# Side-chain replacements in a nanobody against ferredoxin:thioredoxin reductase

A proline next to a cysteine, in a loop of ferredoxin:thioredoxin reductase, marked the site studied here: it offered a nanobody both a ring to lean on and a backbone carbonyl to hydrogen-bond with. Nonpolar helical surfaces and further loops, some bearing charges, completed the site.

Target sequence: MEMPSKESIEKMWRYAEKYAEKSGTVFHPDRSVTEAVILGLARHVDQYGRPLCPCNFYPEKNPDGTWPEGLYLPKEEEVKRRTWICACDEMQIYKYCHCLLFVTPEGLPITEYLPEDHEGRQIYGLVKDPTPGKGRALAKALEKQRATERP

Starting nanobody sequence: EVQLLESGGGEVQPGGSLRLSCAASGFTLSTSYMSWYRQAPGKQREWVSVIYSDGSTYYAESVKGRFTISRDNAKNTLYLQMSSLRAEDTAVYYCAKLDYTFSDDYIFFPFYWGQGTLVTVKP

Here is the predicted structure of the unmutated complex.
């Protein structure tokens, strides 16, 4: 397994520390979980120029440029979108990180804002946000956009 | 290969105590993240407690001071000591293992669940 560059590792640590503070979350109590995710993000920065989430099953693109339908696009297509670029849309809307990079002090992802039928809610149950008001910048932006579009 | 078997559930009076056990096989418990969850009838599963490989423990607010998670590494067994039990503690209790897999392409965290043991606290 090839190690990512020191520059990308340091960049991802600095970004993650700043985002955890901004969102009111912390790193996992087991440092090896955090380290693994940082390394995965750094690897994607080296390979694709963006910190694509390392915790998804991205399909491979066929030689003819097609791929199976599903939740995820191939990595080279997902990096063109923001959906899974850390901190991903799911984290910025629901404050939920399935990578366990941004968690509560107990090491649980926040699930309070997820729909009840979401996989994270089914796995972890209800996990309340200990710092409401912090994070969820995309959710707040979307709510503001809908409010300005009303007559 | 991962197997978790809970036991020790039963009926108790309010204020009573029970100790739940979870016999683990197919892995070394002391190097794993072990949790207890519970599910009352008609409700979503809720987290109760976790013990990490370094021995640190955490508890849901609703059980702090009443429940204690522990393990016996020689027996590869996880425990939940419950005291000062209340009617709202009535639930099926599940032992759970968090695992993780790292590869060049992805990282994920599968959960493994036991079959559960019923705790009934009589009103």
């Amino acid at each position: 397994m090839e190690m990512p560059s020191k520059e990308s590792i340091e960049k991802m640590w600095r970004y993650a520390e700043k985002y955890a503070e901004k969102s009111g979350t912390v790193f996992h109590p087991d440092r090896s979980v955090t380290e693994a995710v940082i390394l995965g993000l750094a690897r994607h920065v080296d390979q694709y120029g963006r910190p694509l989430c390392p915790c998804n099953f991205y399909p491979e693109k066929n030689p003819d440029g097609t791929w199976p339908e599903g939740l995820y696009l191939p990595k080279e297509e997902e990096v063109k979108r923001r959906t899974w670029i850390c901190a991903c849309d799911e984290m910025q809307i629901y404050k939920y990180c399935h990578c366990l990079l941004f968690v509560t002090p107990e090491g649980l992802p926040i699930t309070e804002y997820l729909p009840e039928d979401h996989e994270g809610r089914q796995i972890y149950g209800l996990v309340k946000d200990p710092t409401p008001g912090k994070g969820r910048a995309l959710a707040k932006a979307l709510e503001k956009q809908r409010a300005t579009e009303r007559p | 290969e991962v197997q978790l078997l809970e036991s020790g559930g039963g009926e108790v009076q309010p204020g009573g105590s029970l100790r739940l056990s979870c016999a683990a096989s197919g892995f070394t418990l002391s190097t794993s993240y072990m949790s207890w969850y519970r599910q009352a009838p008609g409700k979503q599963r809720e987290w109760v407690s976790v013990i990490y490989s370094d021995g640190s423990t955490y508890y849901a607010e609703s059980v702090k001071g009443r429940f204690t998670i522990s393990r016996d590494n020689a027996k590869n067994t996880l425990y939940l000591q419950m005291s000062s039990l209340r009617a709202e503690d009535t639930a099926v209790y599940y032992c759970a293992k968090l695992d993780y897999t790292f590869s060049d392409d992805y990282i994920f965290f599968p959960f493994y669940w036991g079959q559960g043991t019923l705790v009934t606290v009589k009103p």

All structures, and the effect of every replacement, were computed rather than measured. Numbering runs sequentially along each chain and follows no antibody scheme. Each mutant was made from, and compared with, the best design so far, called the template.

## Y58R

In CDR2 of the binder, Y58 lay against target P29 and E106. With arginine there, predicted binding was worse than that of the template.

No reliable pose emerged. Although arginine might have paired with E106, the result suggested that an aromatic ring beside the proline was worth more than a complementary charge.

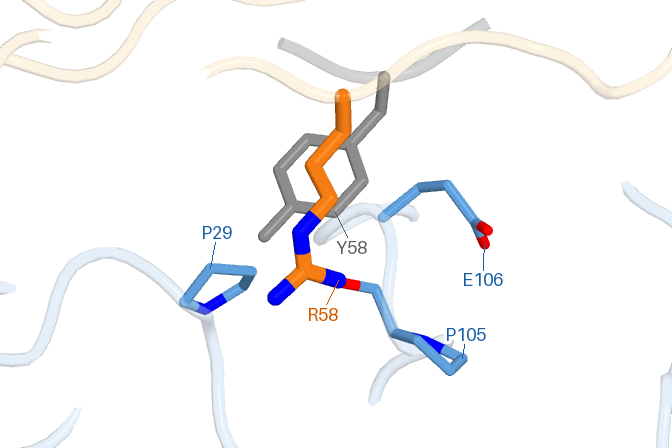
Y58R is shown near target P29, P105 and E106, with the old side chain gray, the new one orange and target residues blue. Only one of the repeated predictions is pictured each time, with dashes for its possible hydrogen bonds; only those that persist from model to model count as bonds in the text.

## Y52Q/F109H

Binder Y52, in CDR2, touched target H28 and P29 and hydrogen-bonded to the E106 backbone, while F109, in CDR3, met target V33, C99 and L100. The mutant's computed interface was far poorer than the template's.

The binder could not be placed with confidence. Smaller, polar side chains probably suited these surfaces badly, though the two effects could not be separated.

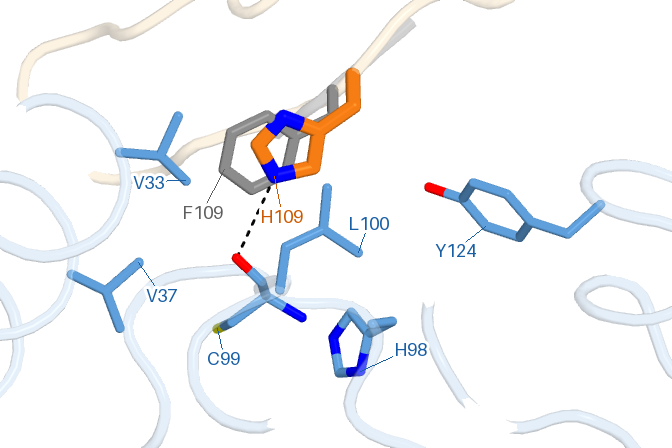
F109H is shown among target V33, V37, C99 and L100.

## Y58K/F109M

These replacements removed the binder rings at 58, beside target P29 and E106, and at 109, beside target V33, C99 and L100. Set against the template, the mutant was predicted to be inferior.

Its pose was again uncertain. Methionine kept position 109 nonpolar, so the cost may have come from losing the ring shape, from the lysine, or from both.

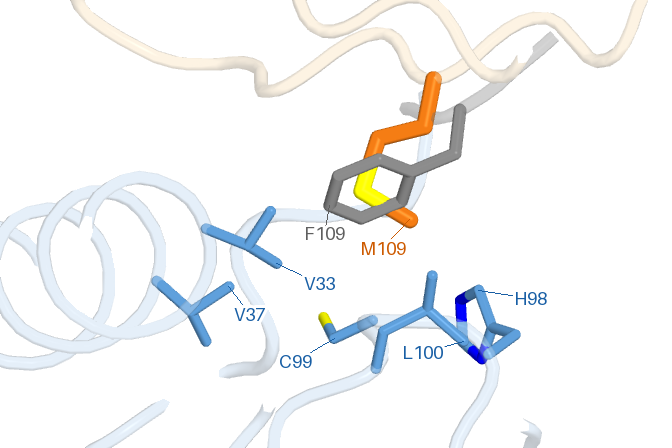
F109M is shown with target V33, V37, C99 and L100.

## F102T

Binder F102, in CDR3, rested on A36 of a target helix. With threonine in its place, the predicted grip was tighter, and this mutant became the template.

T102 only grazed target M1, while binder Y100 gained contact with target S32. A smaller side chain may have let the neighbouring part of CDR3 settle more comfortably.

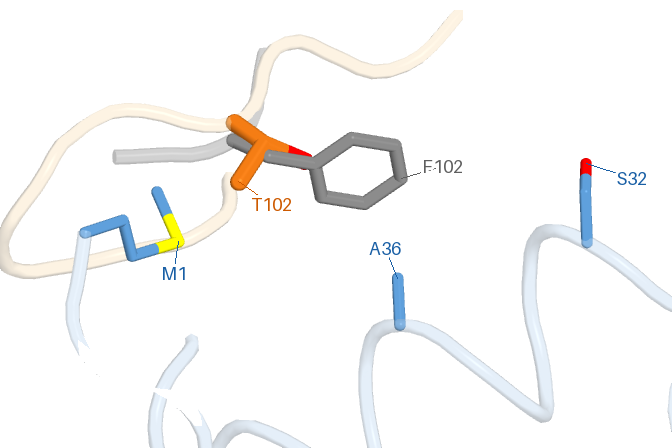
F102T is shown near target M1, S32 and A36.

## D99A/D104G

Of these two CDR3 aspartates, D99 had no lasting contact with the target and D104 just brushed target M1. Predicted affinity moved sharply upward, and both replacements were carried forward.

Neither new residue held a steady contact. Elsewhere, binder Y33 gained a hydrogen bond to target H28, and framework R45 one to the target I123 backbone. Binder Y33 left target V33, while binder Y100 and D105 lost hydrogen bonds to target S32 and K75, respectively. The benefit was probably indirect, arising from reduced negative charge or a reshaped loop, and could not be assigned to either replacement.

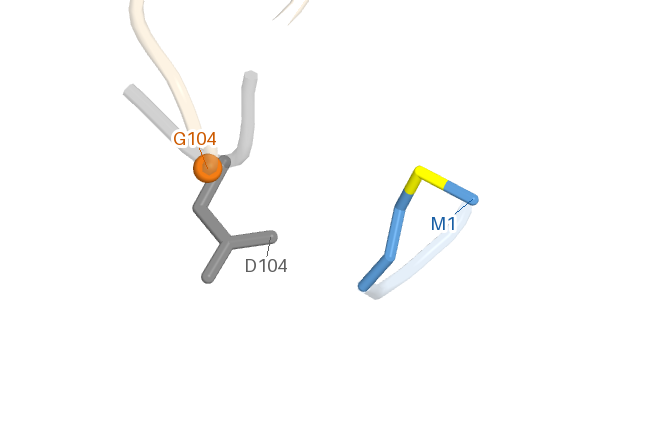
D104G is shown with target M1.

## Y33Q/Y106D

Binder Y33, in CDR1, lay against target H28 and D30 and hydrogen-bonded to the histidine; Y106, in CDR3, touched target N56 and F57. The computed strength of binding grew, and the pair joined the template.

Q33 kept the bond to H28. D106 formed a salt bridge with target K75, taking over from binder D105. Binder F108 also spread onto target C55 and N56, and framework Q44 reached target R121. Polar pairing and added packing nearby apparently outweighed the two lost rings.

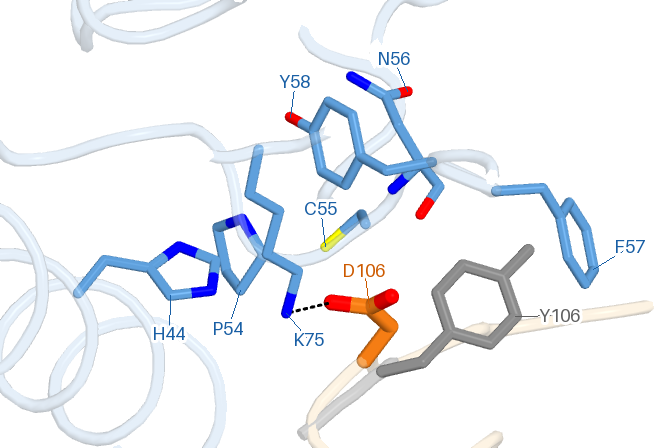
Y106D is shown beside target N56, F57 and K75.

## D106V/F109L

In the template, binder D106 paired with target K75, and F109 sat against target V33, V37 and L100. After both were replaced, modelled binding was worse.

V106 merely skimmed the target loop from P54 to F57, and L109 touched target C99 and L100. Binder D105 recovered the K75 bridge, but the packing recently gained by F108 and Q44 disappeared. Either the missing charge or leucine's shorter reach toward the valines could have been responsible.

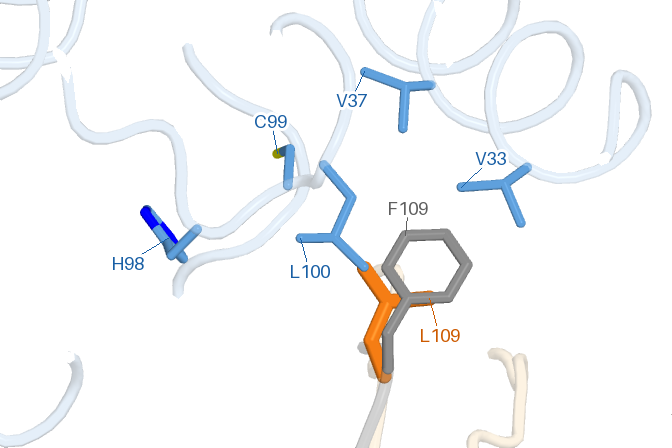
F109L is shown among target V33, V37, C99 and L100.

## G104Y

Binder G104, in CDR3, made only glancing contact with target M1. With tyrosine there, the predicted interface was much worse than the template's.

The new ring did no more than brush M1, while binder Q33, Q44 and T102 lost contacts with target H28, R121 and M1, respectively. Glycine may have permitted a loop conformation that larger residues strained, a reading consistent with the earlier mutant containing D104G.

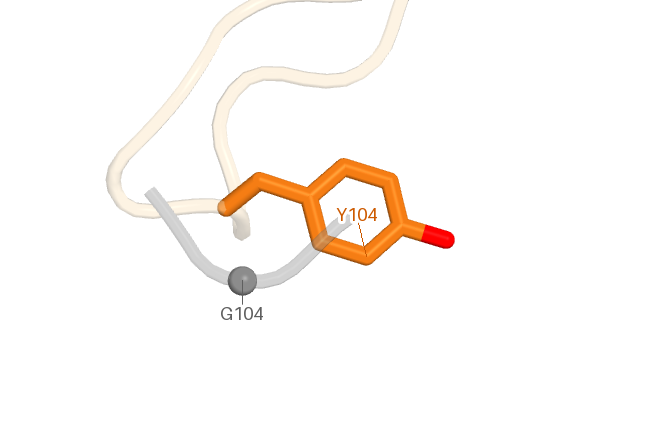
G104Y is shown with the old binder laid onto the new pose and no target residue near enough to draw.

## S103D/F111S

Within CDR3, S103 lightly touched target F57, and F111 leaned on target I123 and Y124. Compared with the template, the mutant was computed to be far inferior.

Neither new residue kept a stable contact. Binder R45 and Y100 gained interactions, but Q33 and Q44 lost theirs. Uncovering the nonpolar I123 and Y124 surface was a plausible cause, although the added charge at 103 may have contributed.

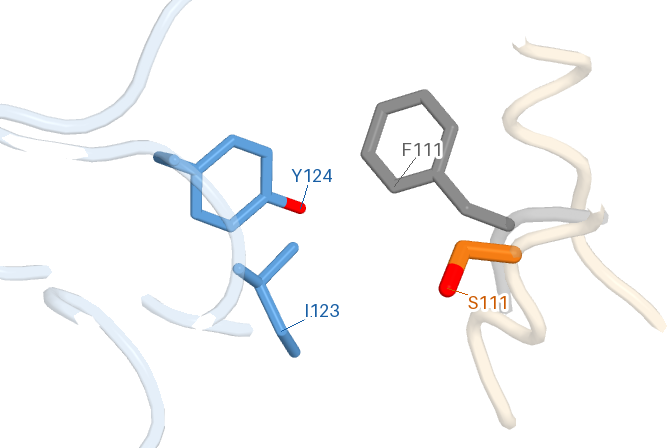
F111S is shown beside target I123 and Y124.

## D106E/F108T

Binder D106 bridged to target K75, while F108 lay along target C55, N56 and F57. The mutant's predicted grip was far looser than before.

E106 preserved the salt bridge, whereas T108 had no steady partner, and binder Q33, L98 and F109 each lost a contact. Gains by binder Y100 and D105 did not compensate. The pattern pointed toward the missing ring, without clearing the longer acid.

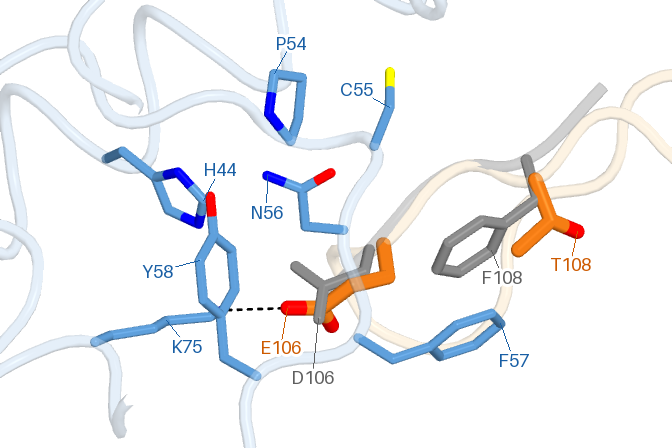
D106E/F108T is shown with target C55, N56, F57 and K75.

## I107Y

Binder I107, in CDR3, fitted between target A36, V37, P54 and C55, its backbone hydrogen-bonded to that of P54. With tyrosine, expected affinity moved steeply downward.

Y107 kept the backbone bond and the A36 contact, touched target G40 and hydrogen-bonded to target R43; binder D106 gained a bond to target H44. Packing against V37, P54 and C55 was lost, however. Extra hydrogen bonds seemed a poor exchange for the close fit of a branched aliphatic side chain.

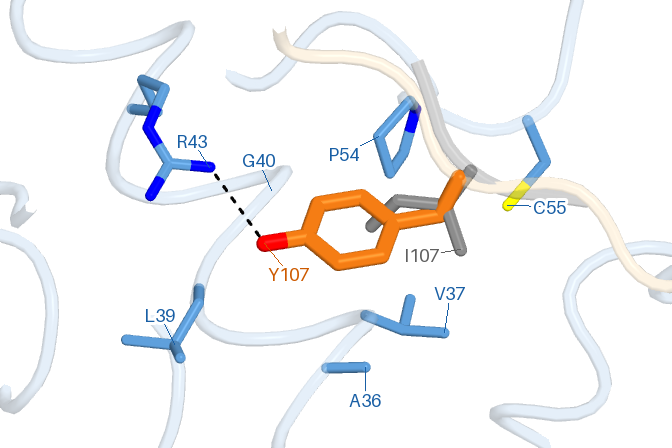
I107Y is shown among target A36, V37, G40, R43, P54 and C55.

## Q33K/D105A

Binder Q33 hydrogen-bonded to target H28, while D105, in CDR3, lay against target R43 and bonded to Q47. The predicted strength of binding shrank greatly.

No dependable pose was available to explain the loss. Alanine could not have reproduced aspartate's polar interactions, and lysine may have been a poor partner for the histidine.

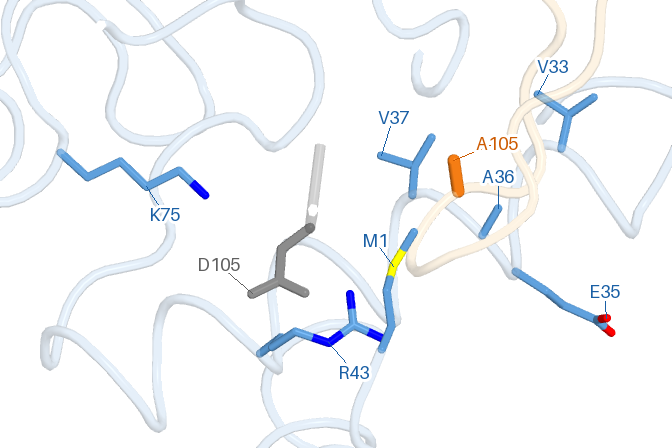
D105A is shown near target R43 and K75, with the mutant laid onto the earlier design's pose.

## F108N

This replacement changed only binder F108, whose ring covered target C55, N56 and F57. Computed binding was far worse than that of the template.

N108 retained contact with F57 alone. The result isolated the importance of position 108 and, together with the threonine mutant, suggested that this target loop needed a broad nonpolar face.

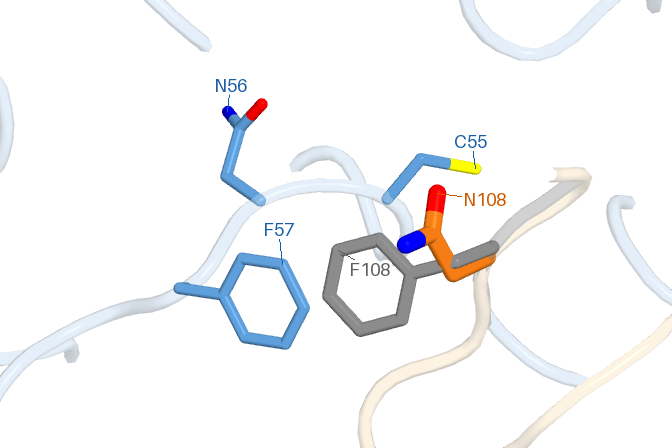
F108N is shown against target C55, N56 and F57.

## Y58Q/D106P

Binder Y58 rested on target P29 and E106, and binder D106 paired with target K75. The mutant's modelled interface fell far short of the template's.

Its placement was too uncertain for contacts to be read. Glutamine removed a ring, and proline removed a charge while constraining the CDR3 backbone; any of these changes might have mattered.

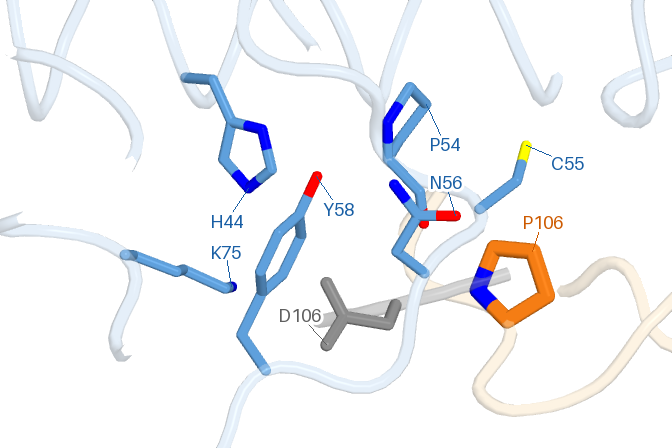
D106P is shown near target H44, P54, N56 and K75.

## Q33K/S103Y

Binder Q33 bonded to target H28, and S103 lay at the edge of target F57. Weighed against the template, the mutant was predicted to bind far less well.

K33 formed a salt bridge with target D30 and a hydrogen bond to S32, and Y103 settled against F57. Yet the H28 bond was gone, and framework Q44 lost its hold on target E116 and R121. The new contacts may have shifted the binder unfavorably. Both mutants containing K33 fared badly, but neither tested it alone.

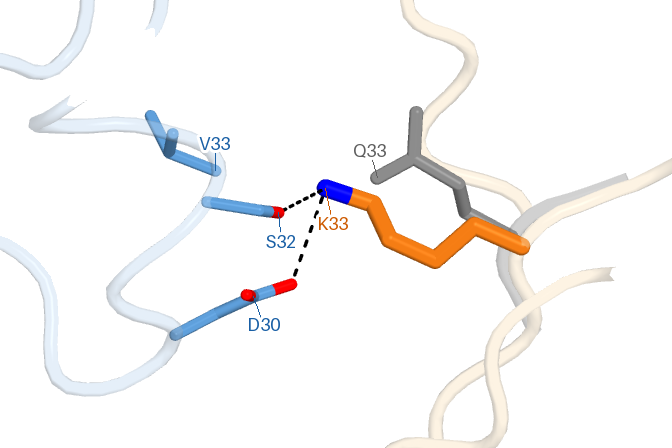
Q33K is shown with target D30, S32 and V33, the old binder laid onto the new pose.

## The final design and its interface

The best design was the template reached with Y33Q/Y106D. It carried Y33Q/D99A/F102T/D104G/Y106D and was predicted to bind far better than the start, with a confidently modelled interface.

Final sequence: EVQLLESGGGEVQPGGSLRLSCAASGFTLSTSQMSWYRQAPGKQREWVSVIYSDGSTYYAESVKGRFTISRDNAKNTLYLQMSSLRAEDTAVYYCAKLAYTTSGDDIFFPFYWGQGTLVTVKP

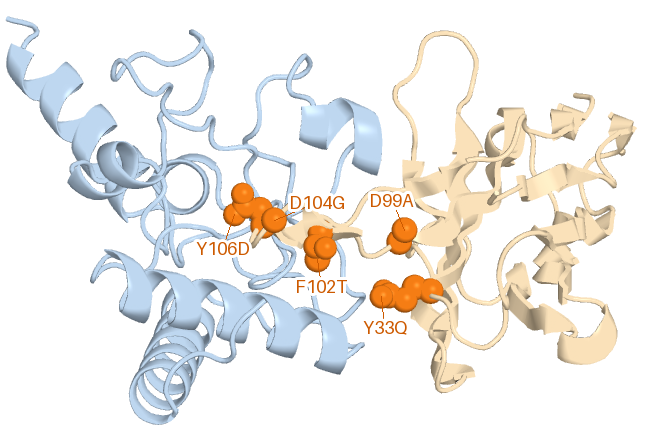
The final complex is shown with the target pale blue, the binder pale orange and side chains that differ from the start as orange spheres.

The predictions favored a nonpolar core in the binder's CDR3: branched I107 between the target helix and P54, and aromatic F108 across target C55 to F57. Paired replacements also supported F109 against target V33, V37 and L100, and F111 against target I123 and Y124. In CDR2, Y58 and, less directly, Y52 were favored beside target P29. Framework Y37, Q44, R45 and W47 made contacts but were never varied.

Around this core, the predictions favored small binder residues at 102 and 104 and, on the evidence of paired replacements, glutamine at 33 for target H28, aspartate at 105 for target R43 and Q47, and aspartate at 106 for target K75. They disfavored shrinking the core rings or making them polar, placing tyrosine at 104 or 107, and introducing positive charge at 58 or, probably, 33. New polar bonds did not rescue mutants that gave up established packing.